# Mutational analysis of a minibinder against AsnC

The target was the regulatory protein AsnC from Haemophilus influenzae.

Target sequence: MHNIDSLDQKILRVLTKDARTPYAEMAKNFGVSPGTIHVRVEKMRQSGIIKGTKVIIDERKLGYDVCCFIGIILKSAKDYEKVIKKLESFDEVVEAYYTTGNYSIFLKVMTHTIAELHSVLATKIQLIDEIQSTETLISMQNPILRDIKP

Starting binder sequence: GKYTKEDIERMHRLSKQFFELAEEGIKKYGDGADAEFTEDEDFEDYKYTFRFIDEKRGRFIERIMQLILYKKNGLIEHMSIKIDITPLKDLQ

The two are predicted to dock like this:
Amino acid sequence: MHNIDSLDQKILRVLTKDARTPYAEMAKNFGVSPGTIHVRVEKMRQSGIIKGTKVIIDERKLGYDVCCFIGIILKSAKDYEKVIKKLESFDEVVEAYYTTGNYSIFLKVMTHTIAELHSVLATKIQLIDEIQSTETLISMQNPILRDIKP
Amino acid sequence: GKYTKEDIERMHRLSKQFFELAEEGIKKYGDGADAEFTEDEDFEDYKYTFRFIDEKRGRFIERIMQLILYKKNGLIEHMSIKIDITPLKDLQ
Repeated sequence: MHNIDSLDQKILRVLTKDARTPYAEMAKNFGVSPGTIHVRVEKMRQSGIIKGTKVIIDERKLGYDVCCFIGIILKSAKDYEKVIKKLESFDEVVEAYYTTGNYSIFLKVMTHTIAELHSVLATKIQLIDEIQSTETLISMQNPILRDIKP
Repeated sequence: GKYTKEDIERMHRLSKQFFELAEEGIKKYGDGADAEFTEDEDFEDYKYTFRFIDEKRGRFIERIMQLILYKKNGLIEHMSIKIDITPLKDLQ
């Protein structure tokens, strides 16, 4: 069980907003040494609380005009792992969830155009025999996108 | 209001692309294409259904495309676009 304390929370709250924040800056603001910050970050990295860092991009500025959520109903729940492996091979699929409710799998797909979305559905997803049906929801806005507050 | 100018421009681009793809489907599938148009004060509903046989896989395929414009006081308030690919059944 990976318990974090209030200092760990403060560190995470800074790093989830800007992962390049210097440890010396955090140390000054939190009243501790930079070595203390380093030890805490490495402990959280080794425990898996901090999984890594990456750049955040604006996909719309790269021409991805279409963000589509796809609900998938499987013919049988037993086929989940096989279907996920096939979906993982499609670059257009950027998120996938095993869900409760009316759908078995809920995807996020990003493409440049509606024609490209149609192609993904018709020539990739349709070829998966274990899928019973799909439904699509094109995202019109995503006005709230943020991390949890550690 | 709710949508920025950029959002509205994107909505127009996507709706144009929807109808272009639907027209392509009507030409491609001929007798296997159905178009249903329902409209009133509250909405405009454009639904296209394309039915064909995937002979390589031995299946009937039904593709549904639907665009709905939701209106209030004569103004477009929301847009929904669906592109569904749903196999009907394998050939018996």

All structures and outcomes described here were computed predictions, and none was verified by measurement.

## L14→R

The L14→R mutant was predicted to associate with the target less readily than the starting design, which served as the first baseline. In the binder's first helix, L14 had rested against target I114. Arginine kept that contact, reached target I138 and hydrogen-bonded to the backbone of target D65 and S139, but binder R10 lost its bonds to those same residues. The arginines may have competed for one site, and leucine was kept.

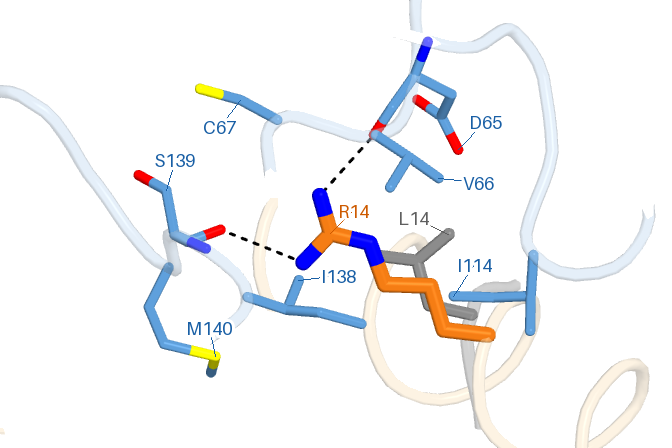
L14→R near target D65, I114, I138 and S139, with the old side chain in gray, the new one in orange and target residues in blue. In every panel, a dashed line is a polar contact in that particular model; the text goes by what most predictions agree on, which may be fewer bonds.

## F18→V + R57→H

F18→V + R57→H was estimated to diminish binding and was discarded. In the binder helix, V18 packed against target I114, which phenylalanine had only grazed. In a binder loop, H57 gave up arginine's salt bridge to target D129, along with its packing and hydrogen bond at target L127. Neither mutation was tested alone, so the decline could not be assigned to either.

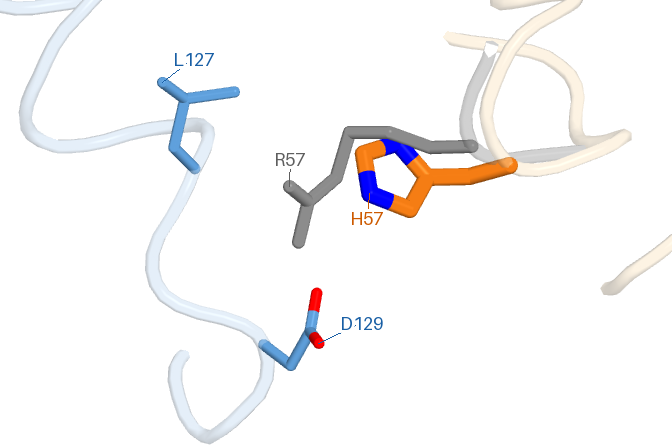
R57→H beside target L127 and D129.

## D34→E + D40→N

In the presence of D34→E + D40→N, modelled binding appeared essentially unaffected. Both positions lay in the binder's first strand and made no lasting contact with the target before or after mutation. This probably explained why lengthening one acidic side chain and neutralizing another mattered so little. The baseline was retained.

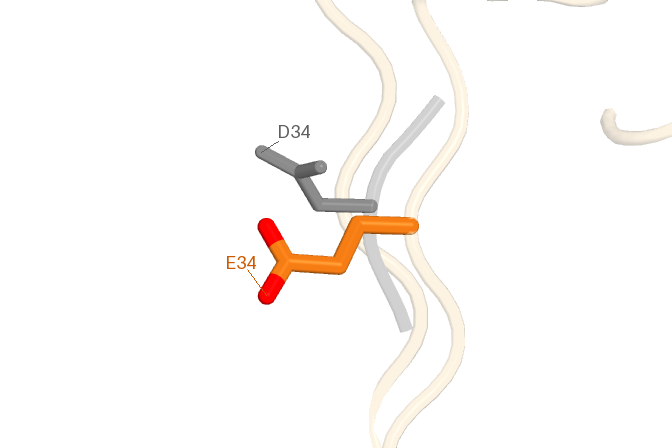
D34→E, with no target residue near enough to be drawn.

## D54→E

D54→E probably made little difference to predicted binding and was not adopted. Aspartate in the binder's second strand had scarcely reached target Q126, whereas the longer glutamate hydrogen-bonded to target H118. Losses elsewhere may have offset this bond, including the packing of binder I85 against target Q126 and its backbone hydrogen bond to target T134.

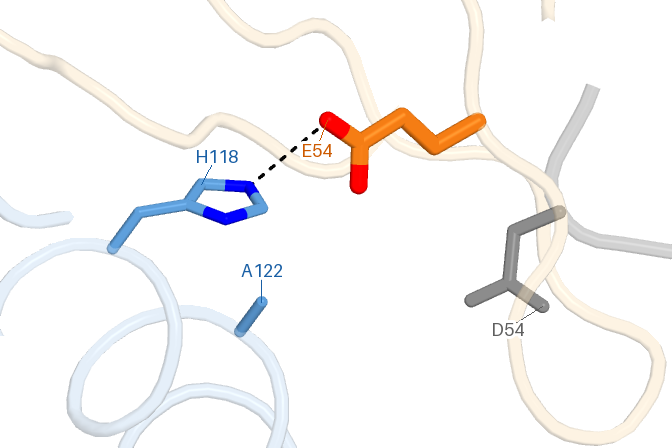
D54→E near target H118 and A122, with the old binder superimposed on the new pose.

## R57→V

Following R57→V, computed binding was about the same, and the baseline stood. Valine preserved the binder loop's packing against target L127 but could neither hydrogen-bond to its backbone through the side chain nor pair with target D129. Binder D54 and R63 gained hydrogen bonds to target Q126, and binder R59 to the backbone of target I131. The salt bridge from position 57 thus seemed dispensable, at least when packing remained and nearby polar residues adjusted.

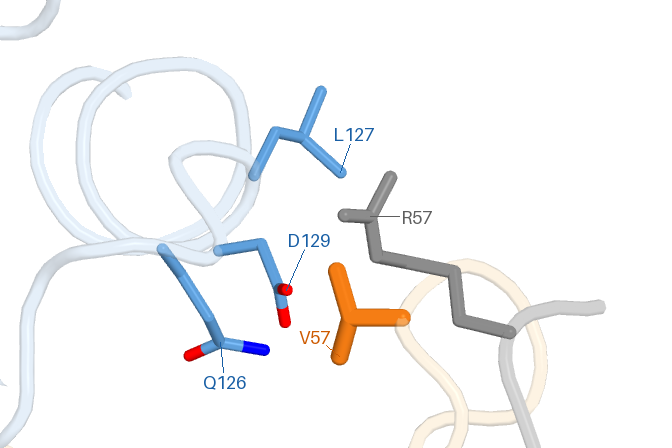
R57→V beside target Q126, L127 and D129.

## L14→W

Taken alone, L14→W gave a mutant expected to bind about as tightly as the baseline. Tryptophan extended the helix's packing from target I114 to V66 and I138, and hydrogen-bonded to target D65. As with arginine here, binder R10 lost its bonds to the backbone of target D65 and S139. The broader nonpolar contact may have repaid that cost without exceeding it. The mutation was not kept.

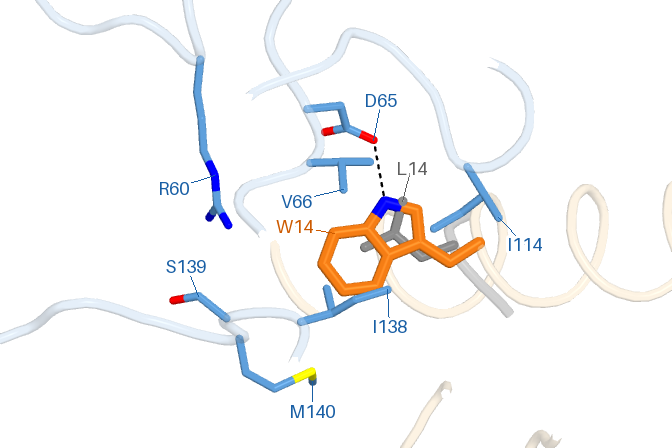
L14→W among target D65, V66, I114 and I138.

## R63→L

The R63→L mutant was predicted to associate about as readily as the baseline and was set aside. From the binder's third strand, arginine had both packed against and hydrogen-bonded to target H118. Leucine retained only the packing, suggesting that nonpolar contact with the histidine ring was sufficient at this position.

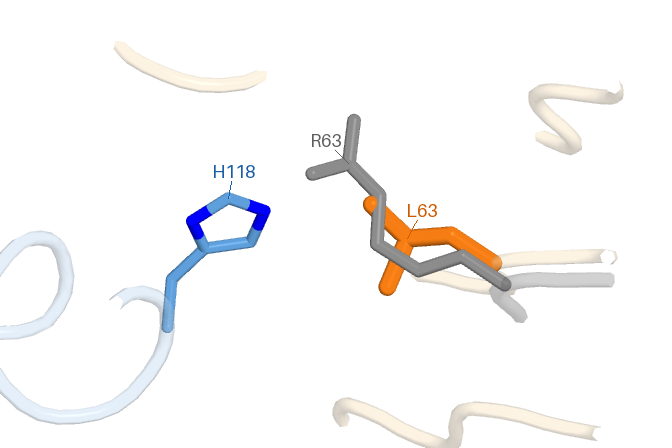
R63→L next to target H118.

## D7→E

D7→E was estimated to leave binding largely unchanged. The longer helix side chain maintained the hydrogen bond to target Q141 and also packed against it, while binder K2 lost its backbone hydrogen bond to that residue. The exchange appeared roughly even, and the baseline remained in place.

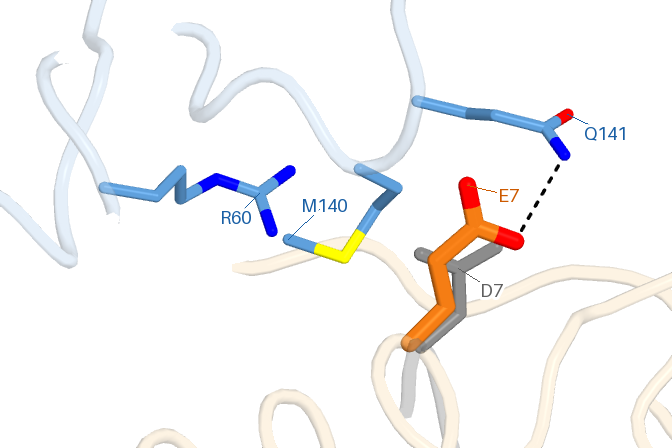
D7→E near target R60, M140 and Q141.

## I61→W + I81→N

With I61→W + I81→N, modelled binding appeared diminished, and the pair was dropped. Binder I61, in the third strand, had lain against target Q126, and binder I81, in the fourth, against target I138. The mutant could not be placed reliably on the target, so its contacts offered no explanation. Added bulk at position 61 and a polar amide at a hydrophobic contact were both plausible causes.

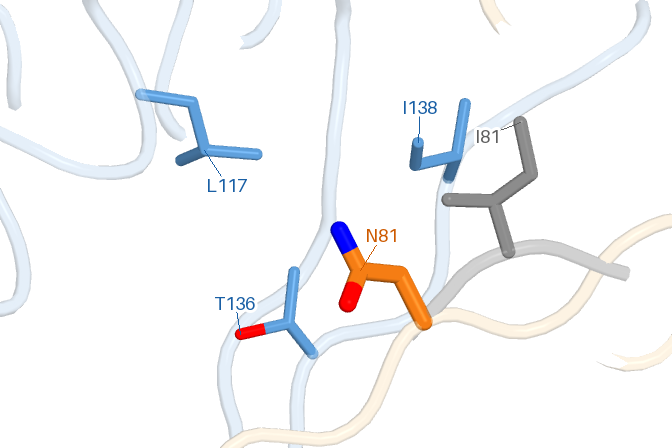
I81→N near target L117, T136 and I138.

## K82→H

K82→H probably impaired binding, according to the prediction, and was not retained. Lysine in the binder's fourth strand had only brushed target E135 and T136, whereas histidine hydrogen-bonded to the T136 backbone. Elsewhere, binder R57 lost its bond to the backbone of target L127, and binder H78 and I85 gained packing. These mixed changes did not clearly explain the decline.

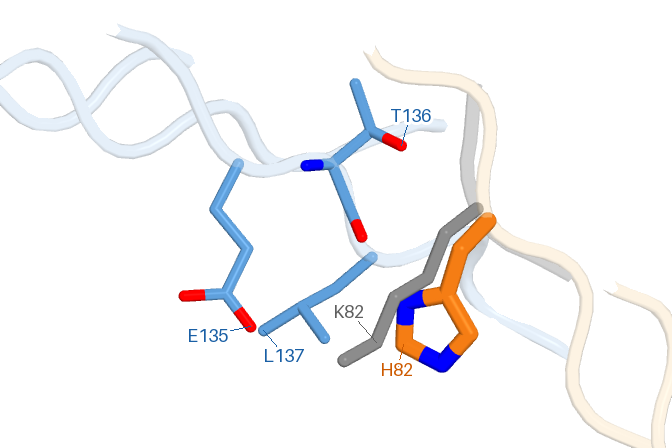
K82→H alongside target E135, T136 and L137.

## R59→K + I83→W

Following R59→K + I83→W, predicted binding was reduced, and the baseline was kept. In the binder's third strand, K59 failed to maintain arginine's salt bridge to target D129. In the fourth, W83 still packed against target H118 and L121, but its backbone bonding moved from target T136 to T134. Binder R63 also lost its hydrogen bond to target H118. The lost charge pair, the bulky indole or both could have been responsible.

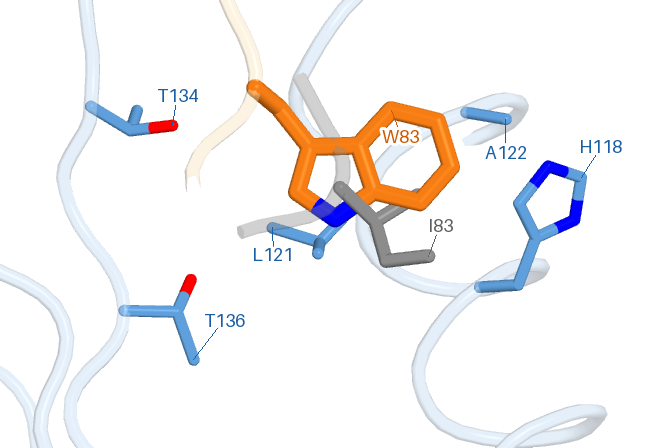
I83→W near target H118, L121, T134 and T136, with the old binder superimposed on the new pose.

## E6→R

On its own, E6→R was expected to leave binding about as tight as in the baseline. Glutamate in the binder helix had made only marginal contact with target R60. Arginine formed a salt bridge with target D58 but also brought its positive charge close to target R60, so attraction and repulsion may have cancelled. The mutation was not carried forward.

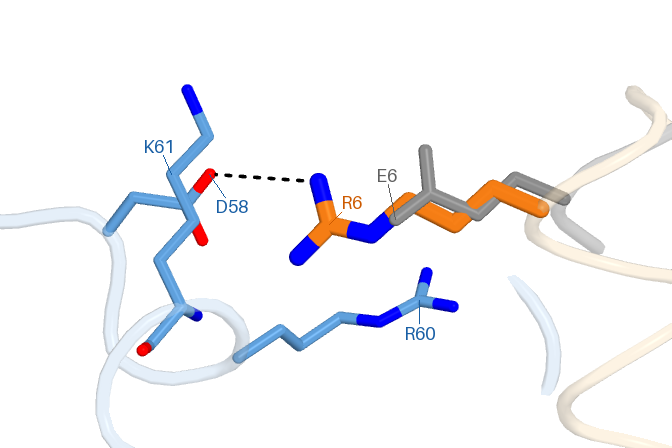
E6→R near target D58, R60 and K61.

## T86→I

The T86→I mutant was predicted to associate far more readily than the baseline and replaced it. Threonine in the binder's fourth strand had rested on target S133, yet isoleucine made no persistent target contact. Instead, the binder shifted. Its M79 left target M140 to pack against target I138 and form a main-chain hydrogen bond with it, while binder I76 took over the contact with M140.

The benefit therefore seemed indirect. Replacing the threonine hydroxyl with a larger nonpolar group may have favored a different alignment of the binder strand along the target strand, with better backbone pairing.

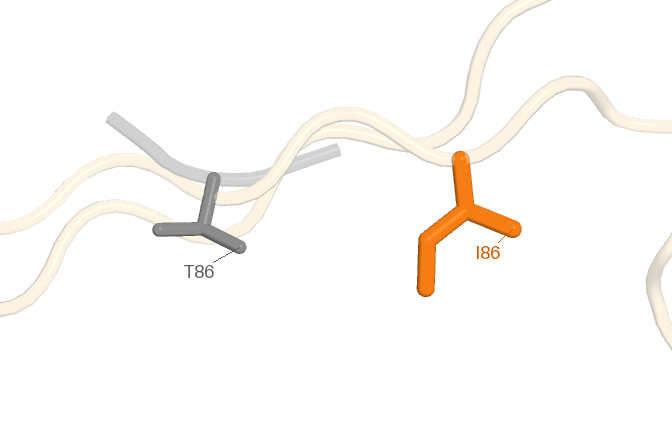
T86→I, with the old binder superimposed on the new pose and no target residue near enough to be drawn.

## P87→W

P87→W was estimated to diminish binding greatly relative to the new baseline and was rejected. Proline in the fourth strand had lightly touched target K75. Tryptophan packed against target Q126, I128 and Q132 and paired its backbone with Q132. However, the binder moved again, losing both the M79 main-chain bond to target I138 and the I76 contact with target M140. Local gains apparently came at the expense of the arrangement established by T86→I.

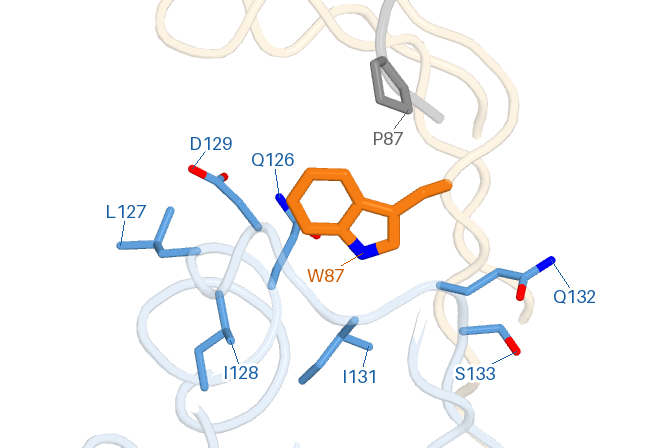
P87→W near target Q126, I128 and Q132, with the old binder superimposed on the new pose.

## L14→K

In the presence of L14→K, computed binding appeared weaker, so leucine stayed. Lysine left target I114 for V66 and I138 and hydrogen-bonded to the backbone of target D65. Binder R10 gained a salt bridge to D65 but again lost its bonds to the backbone of target D65 and S139. Every replacement tried at this helix position disturbed R10, but only the cationic ones fared worse, suggesting that charge was poorly suited to this largely nonpolar patch.

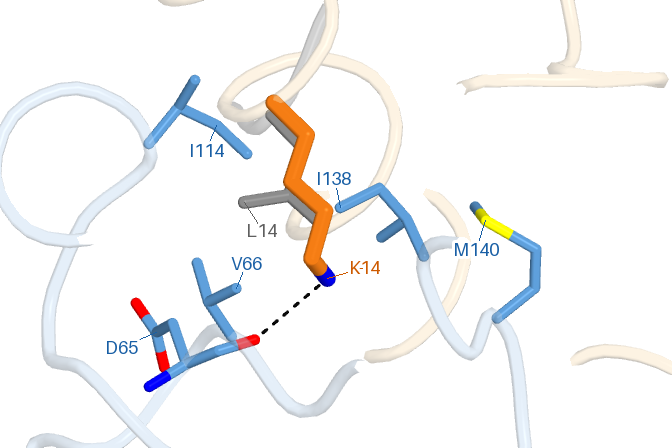
L14→K among target D65, V66, I114 and I138.

## R10→K

R10→K probably had little effect on predicted binding and was not adopted. From the binder helix, arginine's branched guanidinium had reached the backbone of target D65, S139 and M140. Lysine kept the M140 bond, packed against D65 and no longer lay close to the positively charged target R60. The full arginine network thus seemed nonessential, making its disruption an incomplete explanation for the results at binder position 14.

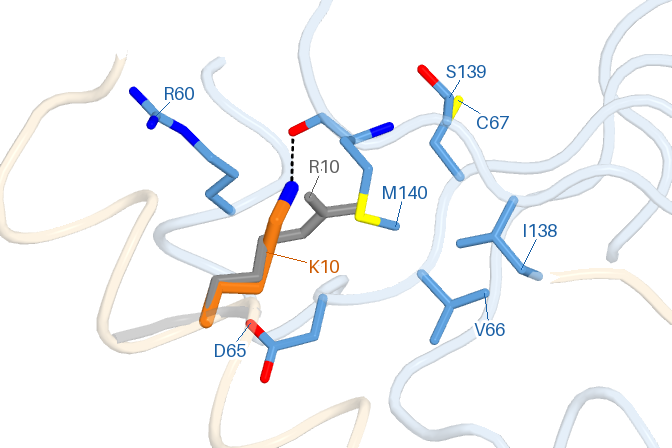
R10→K near target R60, D65, S139 and M140.

## D7→E + G25→L

Following D7→E + G25→L, predicted binding was slightly enhanced, and both helix mutations entered the baseline. Binder E7 kept the hydrogen bond to target Q141 and added packing, while the salt bridge to target R60 passed from binder position 7 to E6. Binder L25 reached target H118, where glycine had offered no side chain. The earlier neutrality of D7→E hinted at a role for leucine, but that test preceded the pose shift, and G25→L was never isolated.

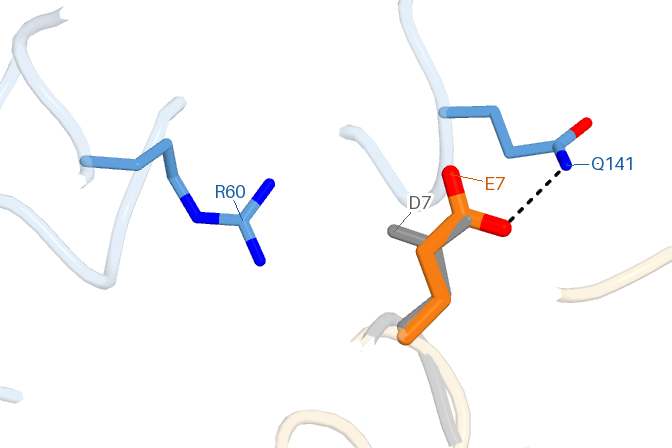
D7→E beside target R60 and Q141.

## I83→T

Taken alone, I83→T gave a mutant expected to bind slightly more tightly than the baseline, and it was carried forward. Threonine preserved the fourth strand's main-chain bond to target T134 but gave up packing against target L121, and binder R63 lost contact with target H118. Like isoleucine, threonine is β-branched and suits a strand, which may explain why it was tolerated. The contacts did not account for the small gain.

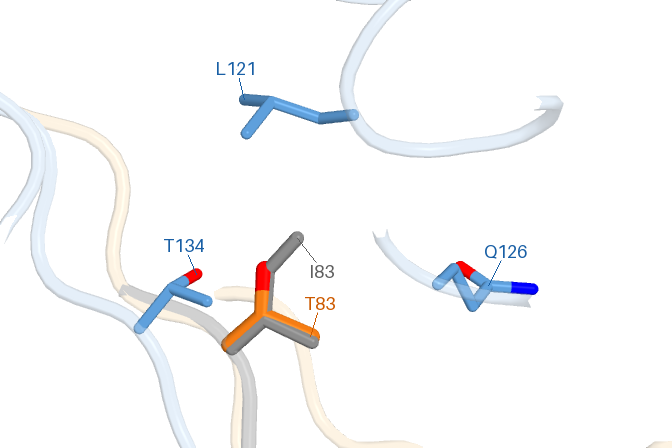
I83→T near target L121, Q126 and T134.

## Q66→R + T83→I

The Q66→R + T83→I mutant was predicted to associate about as readily as the baseline and was not kept. Position 66, in the binder's third strand, made no stable target contact with either side chain. Restoring binder I83 recovered the packing against target L121, and binder R63 returned to target H118. Although Q66→R confounded the comparison, the result suggested that any preference for threonine at position 83 was small.

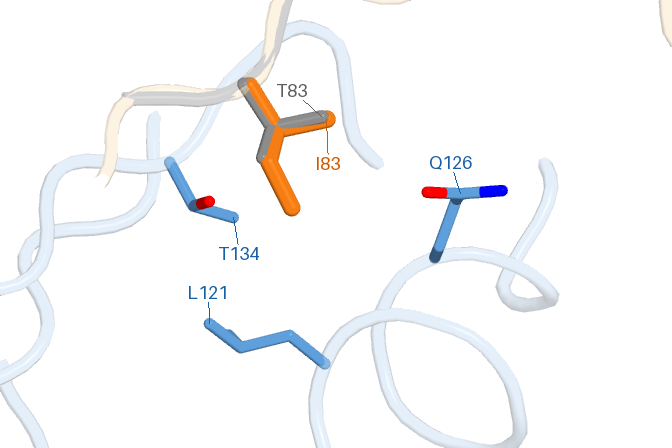
T83→I near target L121, Q126 and T134.

## D7→E + G25→L + I83→T + T86→I

The best design carried D7→E + G25→L + I83→T + T86→I. It was predicted to bind far better than the starting design, and its interface was modelled with confidence.

Final binder sequence: GKYTKEEIERMHRLSKQFFELAEELIKKYGDGADAEFTEDEDFEDYKYTFRFIDEKRGRFIERIMQLILYKKNGLIEHMSIKTDIIPLKDLQ

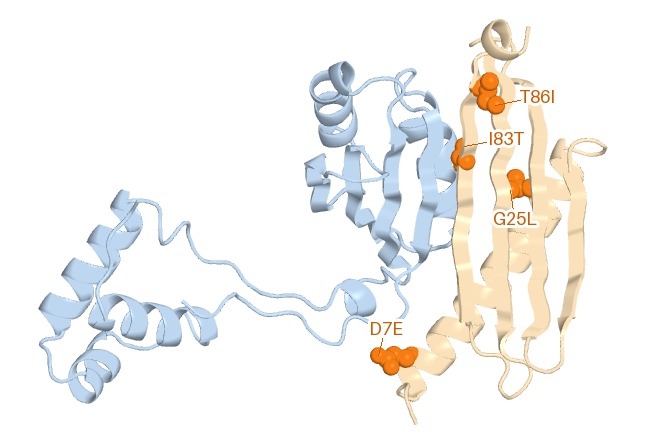
The final complex, with the target in pale blue, the binder in pale orange and the side chains that differ from the start as orange spheres.

Above all, the predictions favored a binder whose fourth strand paired with the target backbone: binder M79, I81, T83 and I85 bonded to target I138, T136, T134 and Q132, respectively. Nonpolar side chains supported this pairing, with binder I76 on target M140, M79 on I138, I81 on L121 and I85 on Q126. Isoleucine was strongly preferred to threonine at binder position 86 despite making no steady contact, whereas either suited position 83.

Along the binder helix, the favored design placed leucine at position 14 against target I114 and at positions 21 and 25 against target H118. Polar residues bordered these contacts, with an acidic side chain at binder position 7 for target Q141 and arginine or lysine at position 10 for the target backbone around M140. Binder R57 and R59 paired with target D129, although valine served about as well at position 57.

The predictions disfavored positive charge at binder position 14, histidine at 82 and especially tryptophan at 87. Paired mutations that put tryptophan at 61 or 83, or histidine at 57, also fared worse, though their individual effects were unresolved. Overall, additional side-chain contacts often brought no predicted benefit, and preserving the favorable strand alignment appeared to matter more.